# Shaping a nanobody against a Granulicella NUDIX protein

The target was a NUDIX domain-containing protein from an unclassified Granulicella, possibly a single domain of it: MARDRETIEAREYPVRPIPGVGAVVLREHDGRSEVLLVRRARAPLAGTWSLPGGAIELGETVAEACVREVCEETGLEVAVVEPIETFDIILRDAGGAVQYHYLIVDMLCAAQGGELRAGEDASEAVWASTEGVLERGEFALTERACTVIRRAMQRSVGLG

The starting binder was a 122-residue nanobody: QVQLQESGGGLVQPGGSLRLSCSASGSGLRVILMGWYRQALGKQRELVANISGRGGTNYIDSVKGRFTISRDNAKNMVYLQMNSLKPEDTAVYFCNALFRDERNPSRQSLYWGQGTQVTVSS

Modelled complex:
């Protein structure tokens, strides 16, 4: 029948994997390499830092979803350069049921404009030093997030 | 299977200190991220601090400089040293841990402890 709580259960305990995007937005600023990070406003792991991203909406390409999510969460305009990788996140609750299931496409992006500000789905947004993130542990990013940032930097080496 | 055990809560005067501990274990699982959340009466649960397997840390602004999260990877322990405690820090503190299956790294599980009460009151 009519689908129920669209906002309540749309992402939790899904009937199928949810396609999503993650954006590795890189820039050079005052001689340092930086990556865009957001603080999650919603479960799972609300309050943690991560790459910008979210679910792909019906009718969007991966690139369109990536641009939209970065703009919504951070106010920035970006150009999508290329995909970096895909990965699964399958998160189970204590009873073993699949609580969240995402198929994520991470995209390398370049900042084009806009003014950095936190949006509706993020409580904060910052440009973080890639050295600080990867070498000094300035944010509690997952090993996976750190890996994709490194890969993005390697692909952007000639852009400098 | 997965066991999260918290300890260290209690009653303390303003300006005092407490150290919370949480052990996390699970056969065939690897800890990706551990954290402390708190829930004050009538409020939603909020992150306090977390720490990744690589040692990166994150704190909410209200606890920076007063609280320190650390981990012992050999023991799968996470600690929250809470100094200069204020009445506003009164809450039930929950440990959580995000695990990754060692054989199937895409499979992750998030577990919560039962919580430990911290009360800061004169």
């Amino acid at each position: 029948m009519a689908r129920d709580r669209e906002t309540i259960e749309a992402r939790e305990y899904p009937v199928r994997p949810i396609p999503g995007v993650g954006a590795v937005v890189l820039r050079e600023h005052d001689g340092r390499s930086e990556v865009l990070l957001v603080r999650r406003a919603r479960a799972p792991l609300a309050g943690t830092w991560s790459l910008p991203g979210g679910a792909i909406e019906l009718g969007e390409t991966v690139a369109e979803a990536c641009v939209r999510e970065v703009c919504e969460e951070t106010g920035l305009e970006v150009a999508v350069v290329e995909p970096i990788e895909t990965f699964d996140i399958i998160l189970r609750d204590a009873g073993g049921a699949v609580q969240y299931h995402y198929l994520i496409v991470d995209m390398l992006c370049a900042a084009q404009g806009g003014e950095l500000r936190a949006g509706e789905d993020a409580s904060e947004a910052v440009w973080a030093s890639t050295e600080g993130v990867l070498e000094r542990g300035e944010f509690a990013l997952t090993e996976r997030a750190c890996t994709v940032i490194r890969r993005a930097m390697q692909r952007s080496v000639g852009l400098g | 299977q997965v066991q999260l055990q918290e300890s260290g809560g209690g009653l303390v005067q303003p300006g005092g200190s407490l150290r919370l501990s949480c052990s996390a274990s699970g056969s065939g699982l690897r800890v990706i991220l551990m954290g402390w959340y708190r829930q004050a009466l009538g409020k939603q649960r909020e992150l306090v601090a977390n720490i990744s397997g690589r040692g990166g840390t994150n704190y909410i602004d209200s606890v920076k400089g007063r609280f320190t999260i650390s981990r012992d990877n050999a023991k799968n322990m996470v600690y929250l040293q809470m100094n200069s405690l204020k009445p506003e820090d009164t809450a039930v503190y929950f440990c959580n841990a995000l695990f990754r299956d060692e054989r199937n790294p895409s499979r992750q599980s998030l577990y919560w402890g039962q919580g430990t009460q911290v009360t800061v009151s004169s």

The site spanned three neighboring patches of the target: a strand from T86 to R92, a loop and helix region from V133 to R144, and a patch formed by R39 and L45 to W49. Numbering runs sequentially along each chain and follows no antibody scheme. Every structure here was predicted, and every binding outcome was inferred from those structures, with nothing measured.

## CDR2 and CDR3 on either side of the site

It was S52→G/R107→N that came first, and predicted binding worsened. The binder's S52 had rested against target A140, whereas glycine only grazed A140 and L141, and binder I32 lost its contact with target T142. N107 removed a positive charge near target R92, which might have been expected to help. Lost packing may have outweighed that relief, though the two swaps could not be separated.

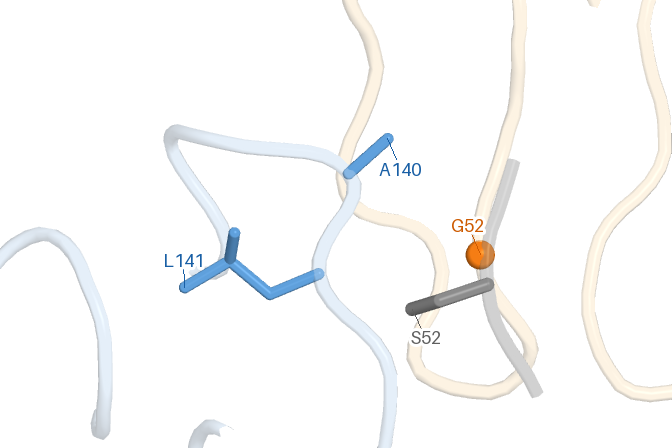
The S52→G swap, with the old side chain in gray, the new one in orange, and target A140 and L141 in blue. Each close-up shows one of several predicted models, with close polar atoms joined by dashes; only those that persist from model to model count as bonds in the text.

Looking at T57→I/L98→F, the computed verdict was strongly unfavorable. Binder T57 had made a backbone hydrogen bond with target G137, while L98 lightly brushed target L45 and L91. The mutant could not be placed reliably on the target, leaving no new contacts to explain the loss.

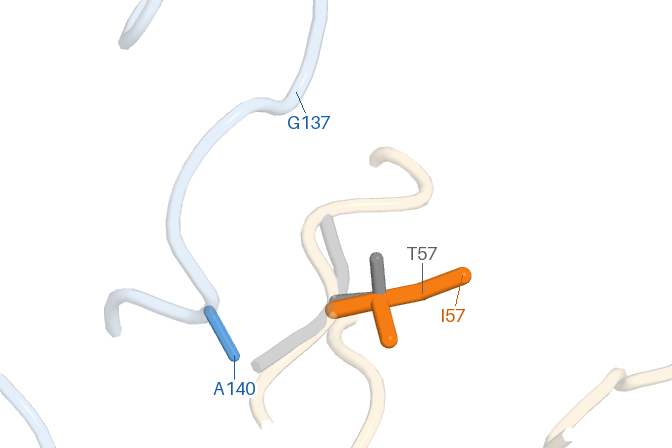
T57→I beside target G137 and A140.

The predicted binding call for L33→E/T57→I/S106→W was a large loss. Originally, binder L33 lay against target L45, and S106 met target D88 and bonded to the backbone of I90. Again no dependable pose emerged. T57→I was common to both mutants that lost their pose, making it a suspect, but it was never tried alone.

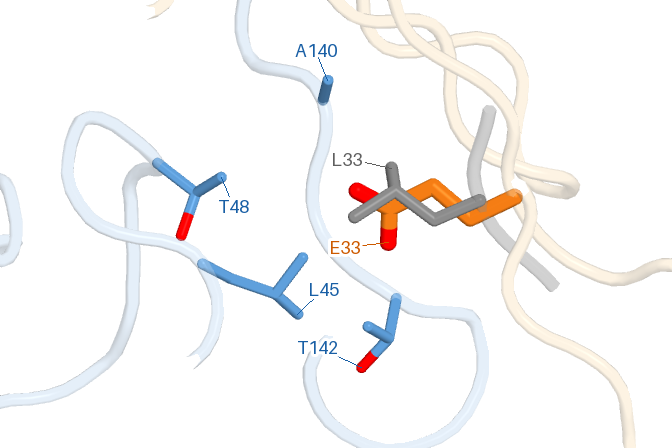
L33→E, laid onto the earlier design's pose, with target L45, T48, A140 and T142.

With S109→I/Y111→H, modelled binding worsened. Binder position 109 only skimmed the target strand with either side chain. Y111 had leaned on target A94, while the smaller histidine found no steady partner, a plausible source of the loss. The starting nanobody remained the best design so far.

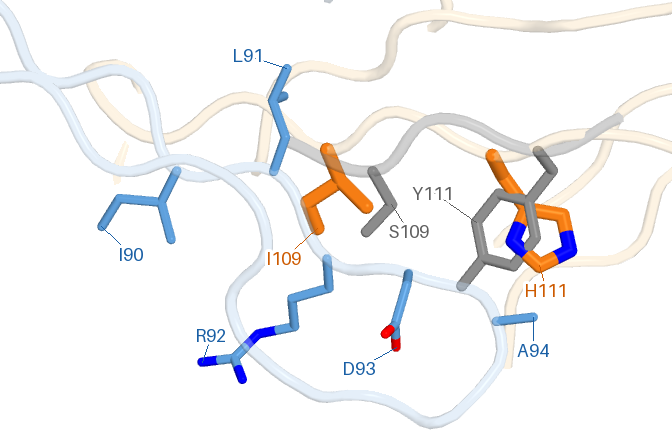
S109→I and Y111→H along target I90 to A94.

## CDR1 and CDR2 around the target's loops

For I32→D/G56→A/S106→T, the predicted verdict was favorable. Binder I32 had simply rested on target T142. Aspartate kept that contact, reached target E143 and hydrogen-bonded to its backbone. E143 sits at the start of a helix, where exposed backbone NH groups often welcome a short, negatively charged side chain.

The added methyl of binder A56 settled against target G137, F139 and A140, which glycine had only grazed. T106 met target F87, and its backbone bond moved from target I90 to D88. The whole pose shifted, giving up some contacts, including binder Y37's bond to target A46, and gaining others, such as binder R100 against target E143. No swap could take sole credit, and all three were carried forward.

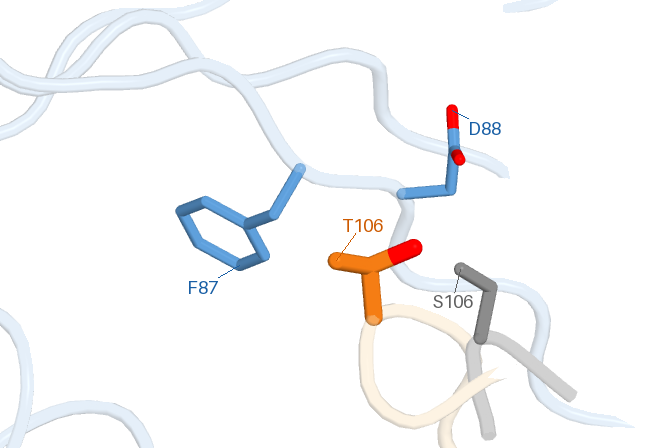
S106→T beside target F87 and D88.

The computed call for L29→Y/N58→D/P105→R was essentially no change. Binder positions 29 and 105 had no steady target contact before or after. N58 had hydrogen-bonded to target R39 and the G47 backbone while lying against W49. Aspartate exchanged all this for a salt bridge with R39, apparently an even trade, and the swaps were not kept.

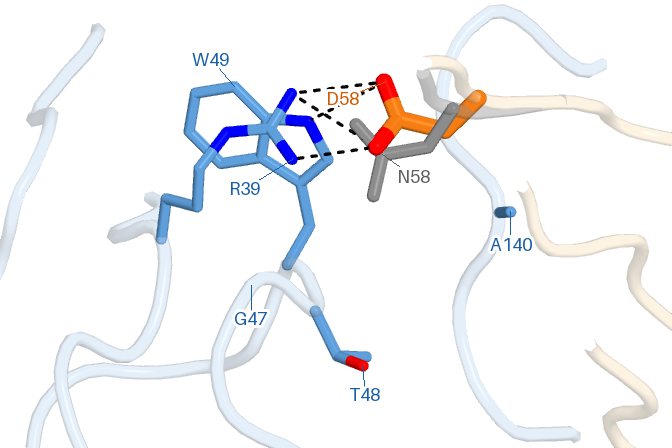
N58→D among target R39, G47, T48 and W49.

Next came A56→E/Y59→Q/R100→K, and predicted binding worsened. Binder E56 touched the same loop residues as alanine, and Q59 kept a backbone bond to target R39. Binder K100 and R30 even gained salt bridges with target E143. The contacts did not explain the decline, although stripping water from a glutamate pressed against the loop may have been costly.

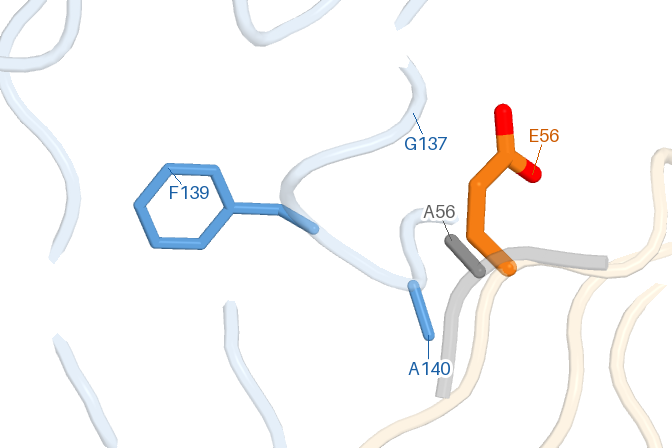
A56→E against target G137, F139 and A140.

Looking at D32→W/L33→Y, the modelled verdict was strongly unfavorable. Tryptophan still touched target E143 but lost the bond to its backbone and the contact with T142. Binder Y33 reached target T48 and L141 and bonded to the A140 backbone, while binder R100 came away from target E143. Two bulky rings may have been a poor exchange for one well-placed polar group.

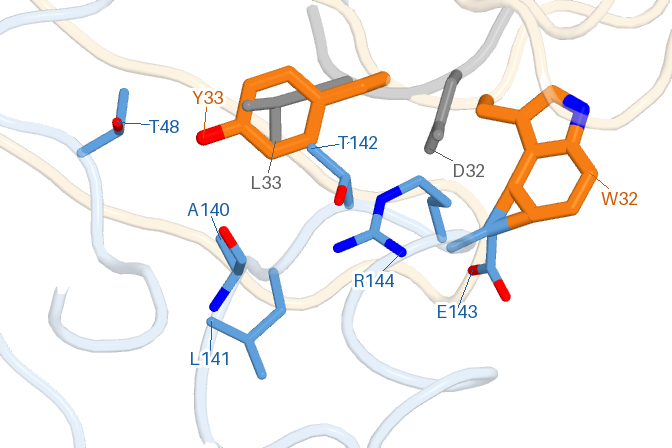
D32→W and L33→Y with target T48 and A140 to R144.

## CDR3 along the target strand

The predicted call for Q108→I/L110→I was a gain. Binder Q108 had paired its backbone with target I90, and isoleucine paired with both D88 and I90 while staying against target R144. At binder position 110, isoleucine gave up target L45, kept L91 and made backbone bonds with I90 and R92.

Isoleucine branches close to the backbone and favors an extended strand, so these swaps may have helped CDR3 lie alongside the target as in a β-sheet. Although binder R100 loosened from target E143, this became the best design so far.

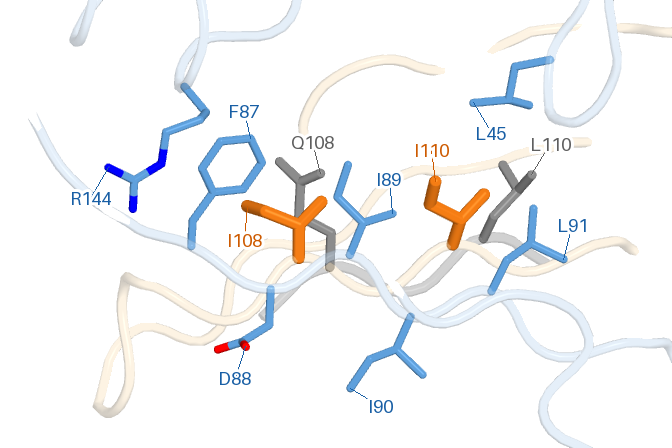
Q108→I and L110→I along target F87 to L91, with L45 and R144.

With D32→Y/I108→H, computed binding worsened sharply. Like tryptophan before it, binder Y32 touched target E143 without bonding to its backbone. H108 kept its strand pairing and met target F87, but binder T106 lost F87 and I110 lost its bond to target R92. Both patches were disturbed, so either swap could have been responsible.

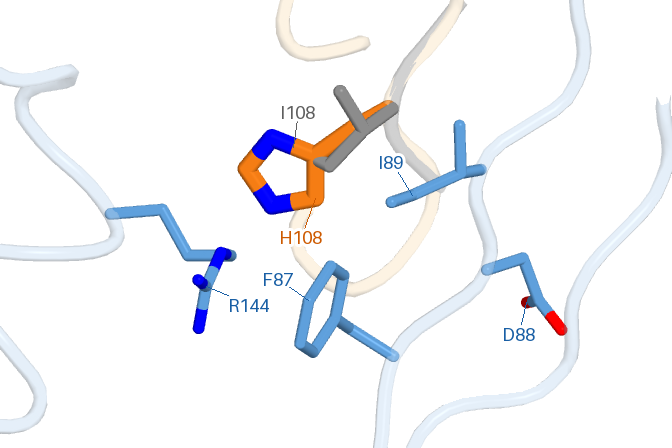
I108→H with target F87, D88, I89 and R144.

For Y59→W/T106→I/Y111→K, the predicted verdict was unfavorable. Binder W59 made a backbone bond to target R39, and I106 reproduced threonine's contacts with target F87 and D88. The visible loss was at binder position 111, where tyrosine had lain against target R92 and lysine hardly reached it. A positive side chain was probably a poorer neighbor for arginine than an aromatic ring.

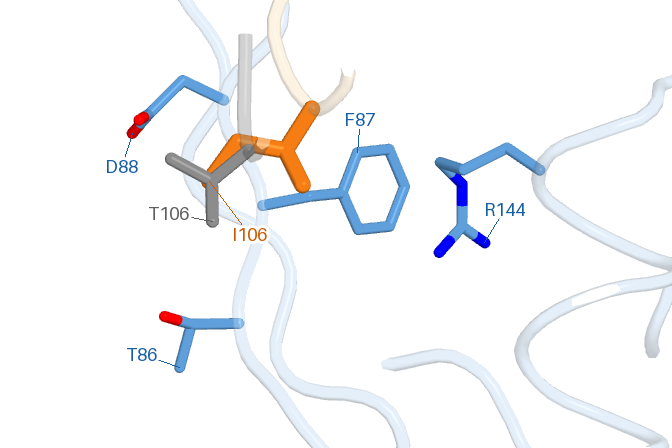
T106→I near target T86, F87, D88 and R144.

The modelled call for D32→S/N96→D/I108→F was a large loss. Binder S32 kept the bond to the target E143 backbone but lost T142, and D96 lost a faint contact with target L45. F108 preserved the strand pairing and touched target F87. Elsewhere, binder Y37 and S52 came away from target L45 and A140, respectively, suggesting a poorer fit overall.

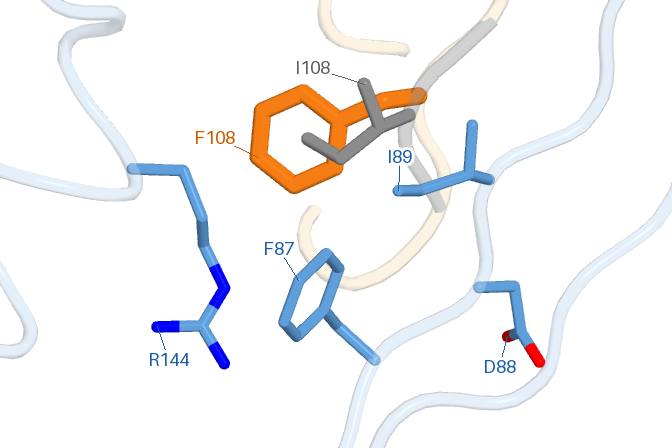
I108→F with target F87, D88, I89 and R144.

It was D32→G/N58→T/I110→V that followed, and predicted binding fell steeply. Binder G32 had no stable target contact, and T58 stayed against target W49 but lost the hydrogen bonds to R39 and G47. V110 kept isoleucine's backbone bonds and its contact with target L91, so the evidence pointed more toward the other two swaps.

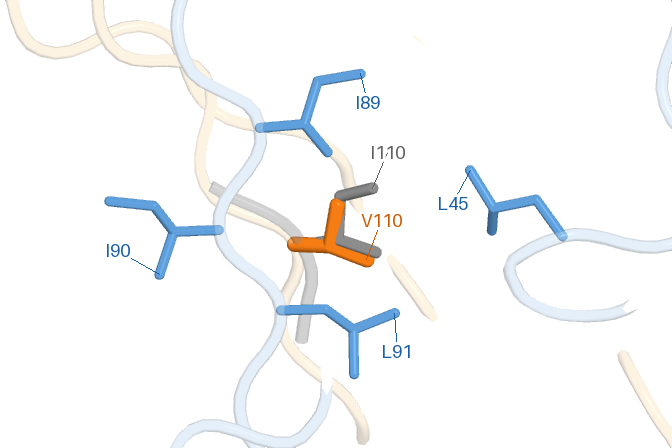
I110→V beside target L45, I89, I90 and L91.

Looking at L33→T/L98→T/T106→P, the computed verdict was neutral. Binder T33 kept target T142 but lost A140, and T98 only brushed T142, where leucine had packed. P106 lost target F87 yet kept the backbone bond with D88, presumably through its carbonyl, since proline has no NH to donate. New contacts from binder R100 to target E143 and from I108 to target I89 may have compensated. The swaps were not kept.

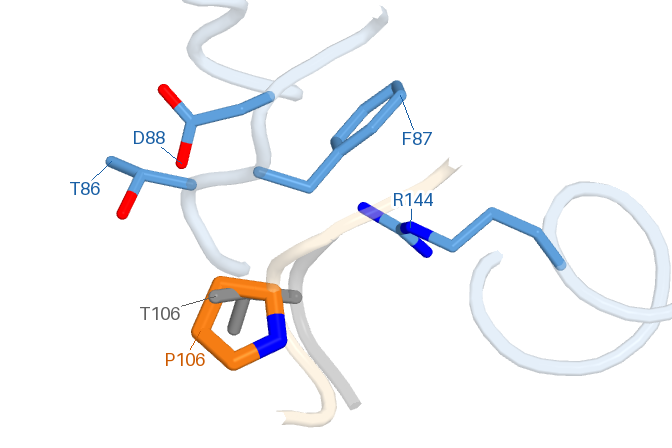
T106→P near target T86, F87, D88 and R144.

## Around target E143 and back to the strand

The predicted call for D32→N/R54→L was a large loss. Binder N32 made the same contacts as aspartate, but without the charge. R54 had bonded to the backbones of target V133 and L134 and formed a salt bridge with E143, whereas leucine merely rested on target G137. Losing that network, the charge at position 32, or both could have explained the result.

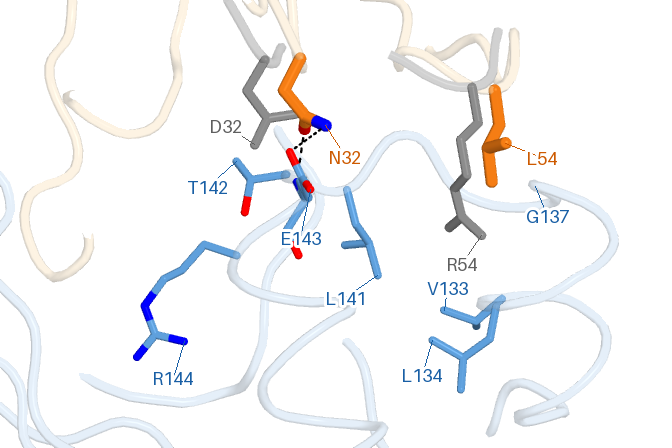
D32→N and R54→L with target V133, L134, G137, T142 and E143.

With S52→R/I110→T, modelled binding worsened greatly. Binder R52 looked well connected, bonding to the backbones of target V133, E138 and F139 and forming a salt bridge with E143. However, neither it nor binder A56 still packed against target A140. T110 kept its strand pairing but lost target L91. The new polar contacts may not have repaid the lost packing and the cost of accommodating arginine.

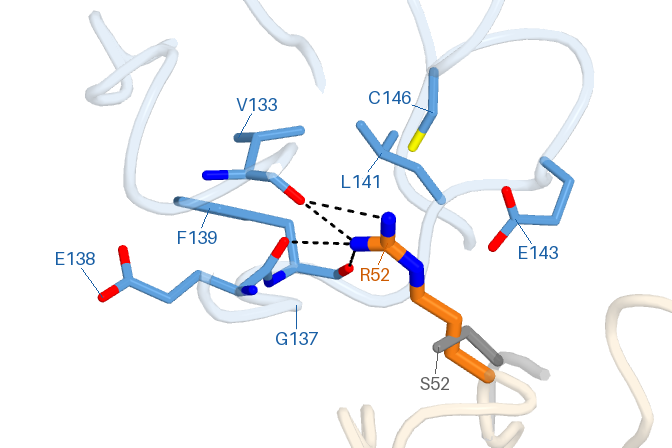
S52→R among target V133, G137, E138, F139 and E143.

For L98→N/R100→I, the predicted verdict was favorable. Binder N98 made less contact with target T142 than leucine had, while I100 settled against target E143, which arginine had only grazed. Binder R30 gained a salt bridge with that glutamate, R54 bonded to the target E135 backbone, and I110 reached target I89. The benefit may therefore have come partly from neighbors settling differently. Both swaps were carried forward.

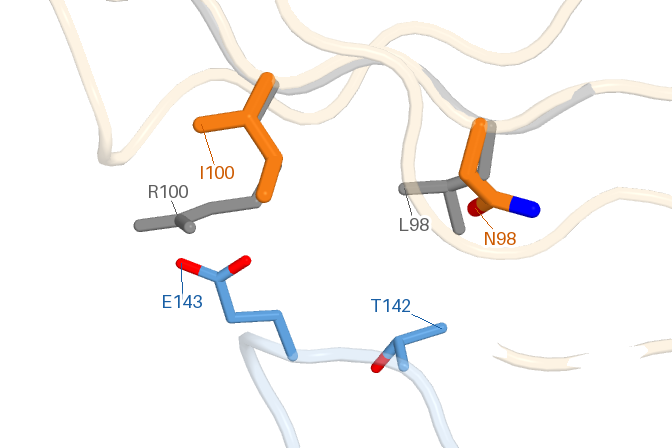
L98→N and R100→I beside target T142 and E143.

The computed call for D32→N/A56→V/I110→S was a large loss. This time binder N32 scarcely reached target T142 and E143, and its hydrogen bond was gone. V56 added a contact with target G137, but binder S52 lost target A140 and N58 lost target W49. S110 kept its backbone bonds while losing target I89 and L91, again suggesting that strand pairing needed hydrophobic support.

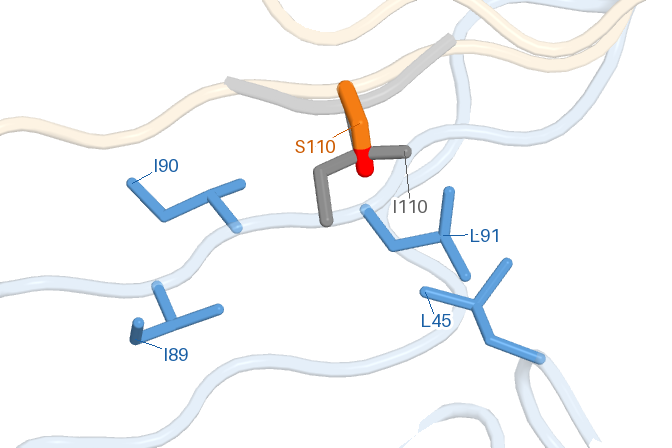
I110→S beside target L45, I89, I90 and L91.

## The interface as a whole

The best design overall carried I32→D/G56→A/L98→N/R100→I/S106→T/Q108→I/L110→I and was predicted to bind far better than the start, with a confidently modelled interface.

Its sequence was: QVQLQESGGGLVQPGGSLRLSCSASGSGLRVDLMGWYRQALGKQRELVANISGRGATNYIDSVKGRFTISRDNAKNMVYLQMNSLKPEDTAVYFCNANFIDERNPTRISIYWGQGTQVTVSS

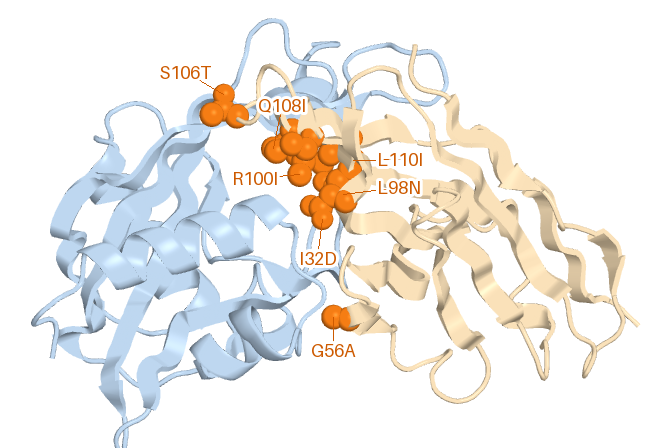
The whole final complex, with the target in pale blue, the binder in pale orange, and side chains that differ from the start as orange spheres.

The predictions favored a binder whose CDR3 paired with the target strand from D88 to R92, through the backbones of T106, I108 and I110 and the adjoining framework W112. Isoleucines at 108 and 110 added packing across target F87, I89 and L91, and tyrosine at 111 lay against target R92. Rings at binder position 108, smaller or polar residues at 110, and histidine or lysine at 111 appeared only in mutants predicted to bind less well.

At the start of the target's E143 helix, the predictions favored aspartate at binder position 32, supported by R30 and I100. Every mutant that replaced D32 fared far worse, although each carried other swaps too. Along the neighboring target loop they favored small side chains, serine at 52 and alanine at 56, with R54 reaching the target backbone and asparagine or aspartate at 58 facing target R39. They argued against glycine or arginine at binder position 52, leucine at 54 and isoleucine at 57.

Because swaps always came in groups, these preferences remained inferences. Extra salt bridges did not reliably improve predicted binding, and the favored designs combined hydrogen bonds to the target backbone with closely fitting side chains.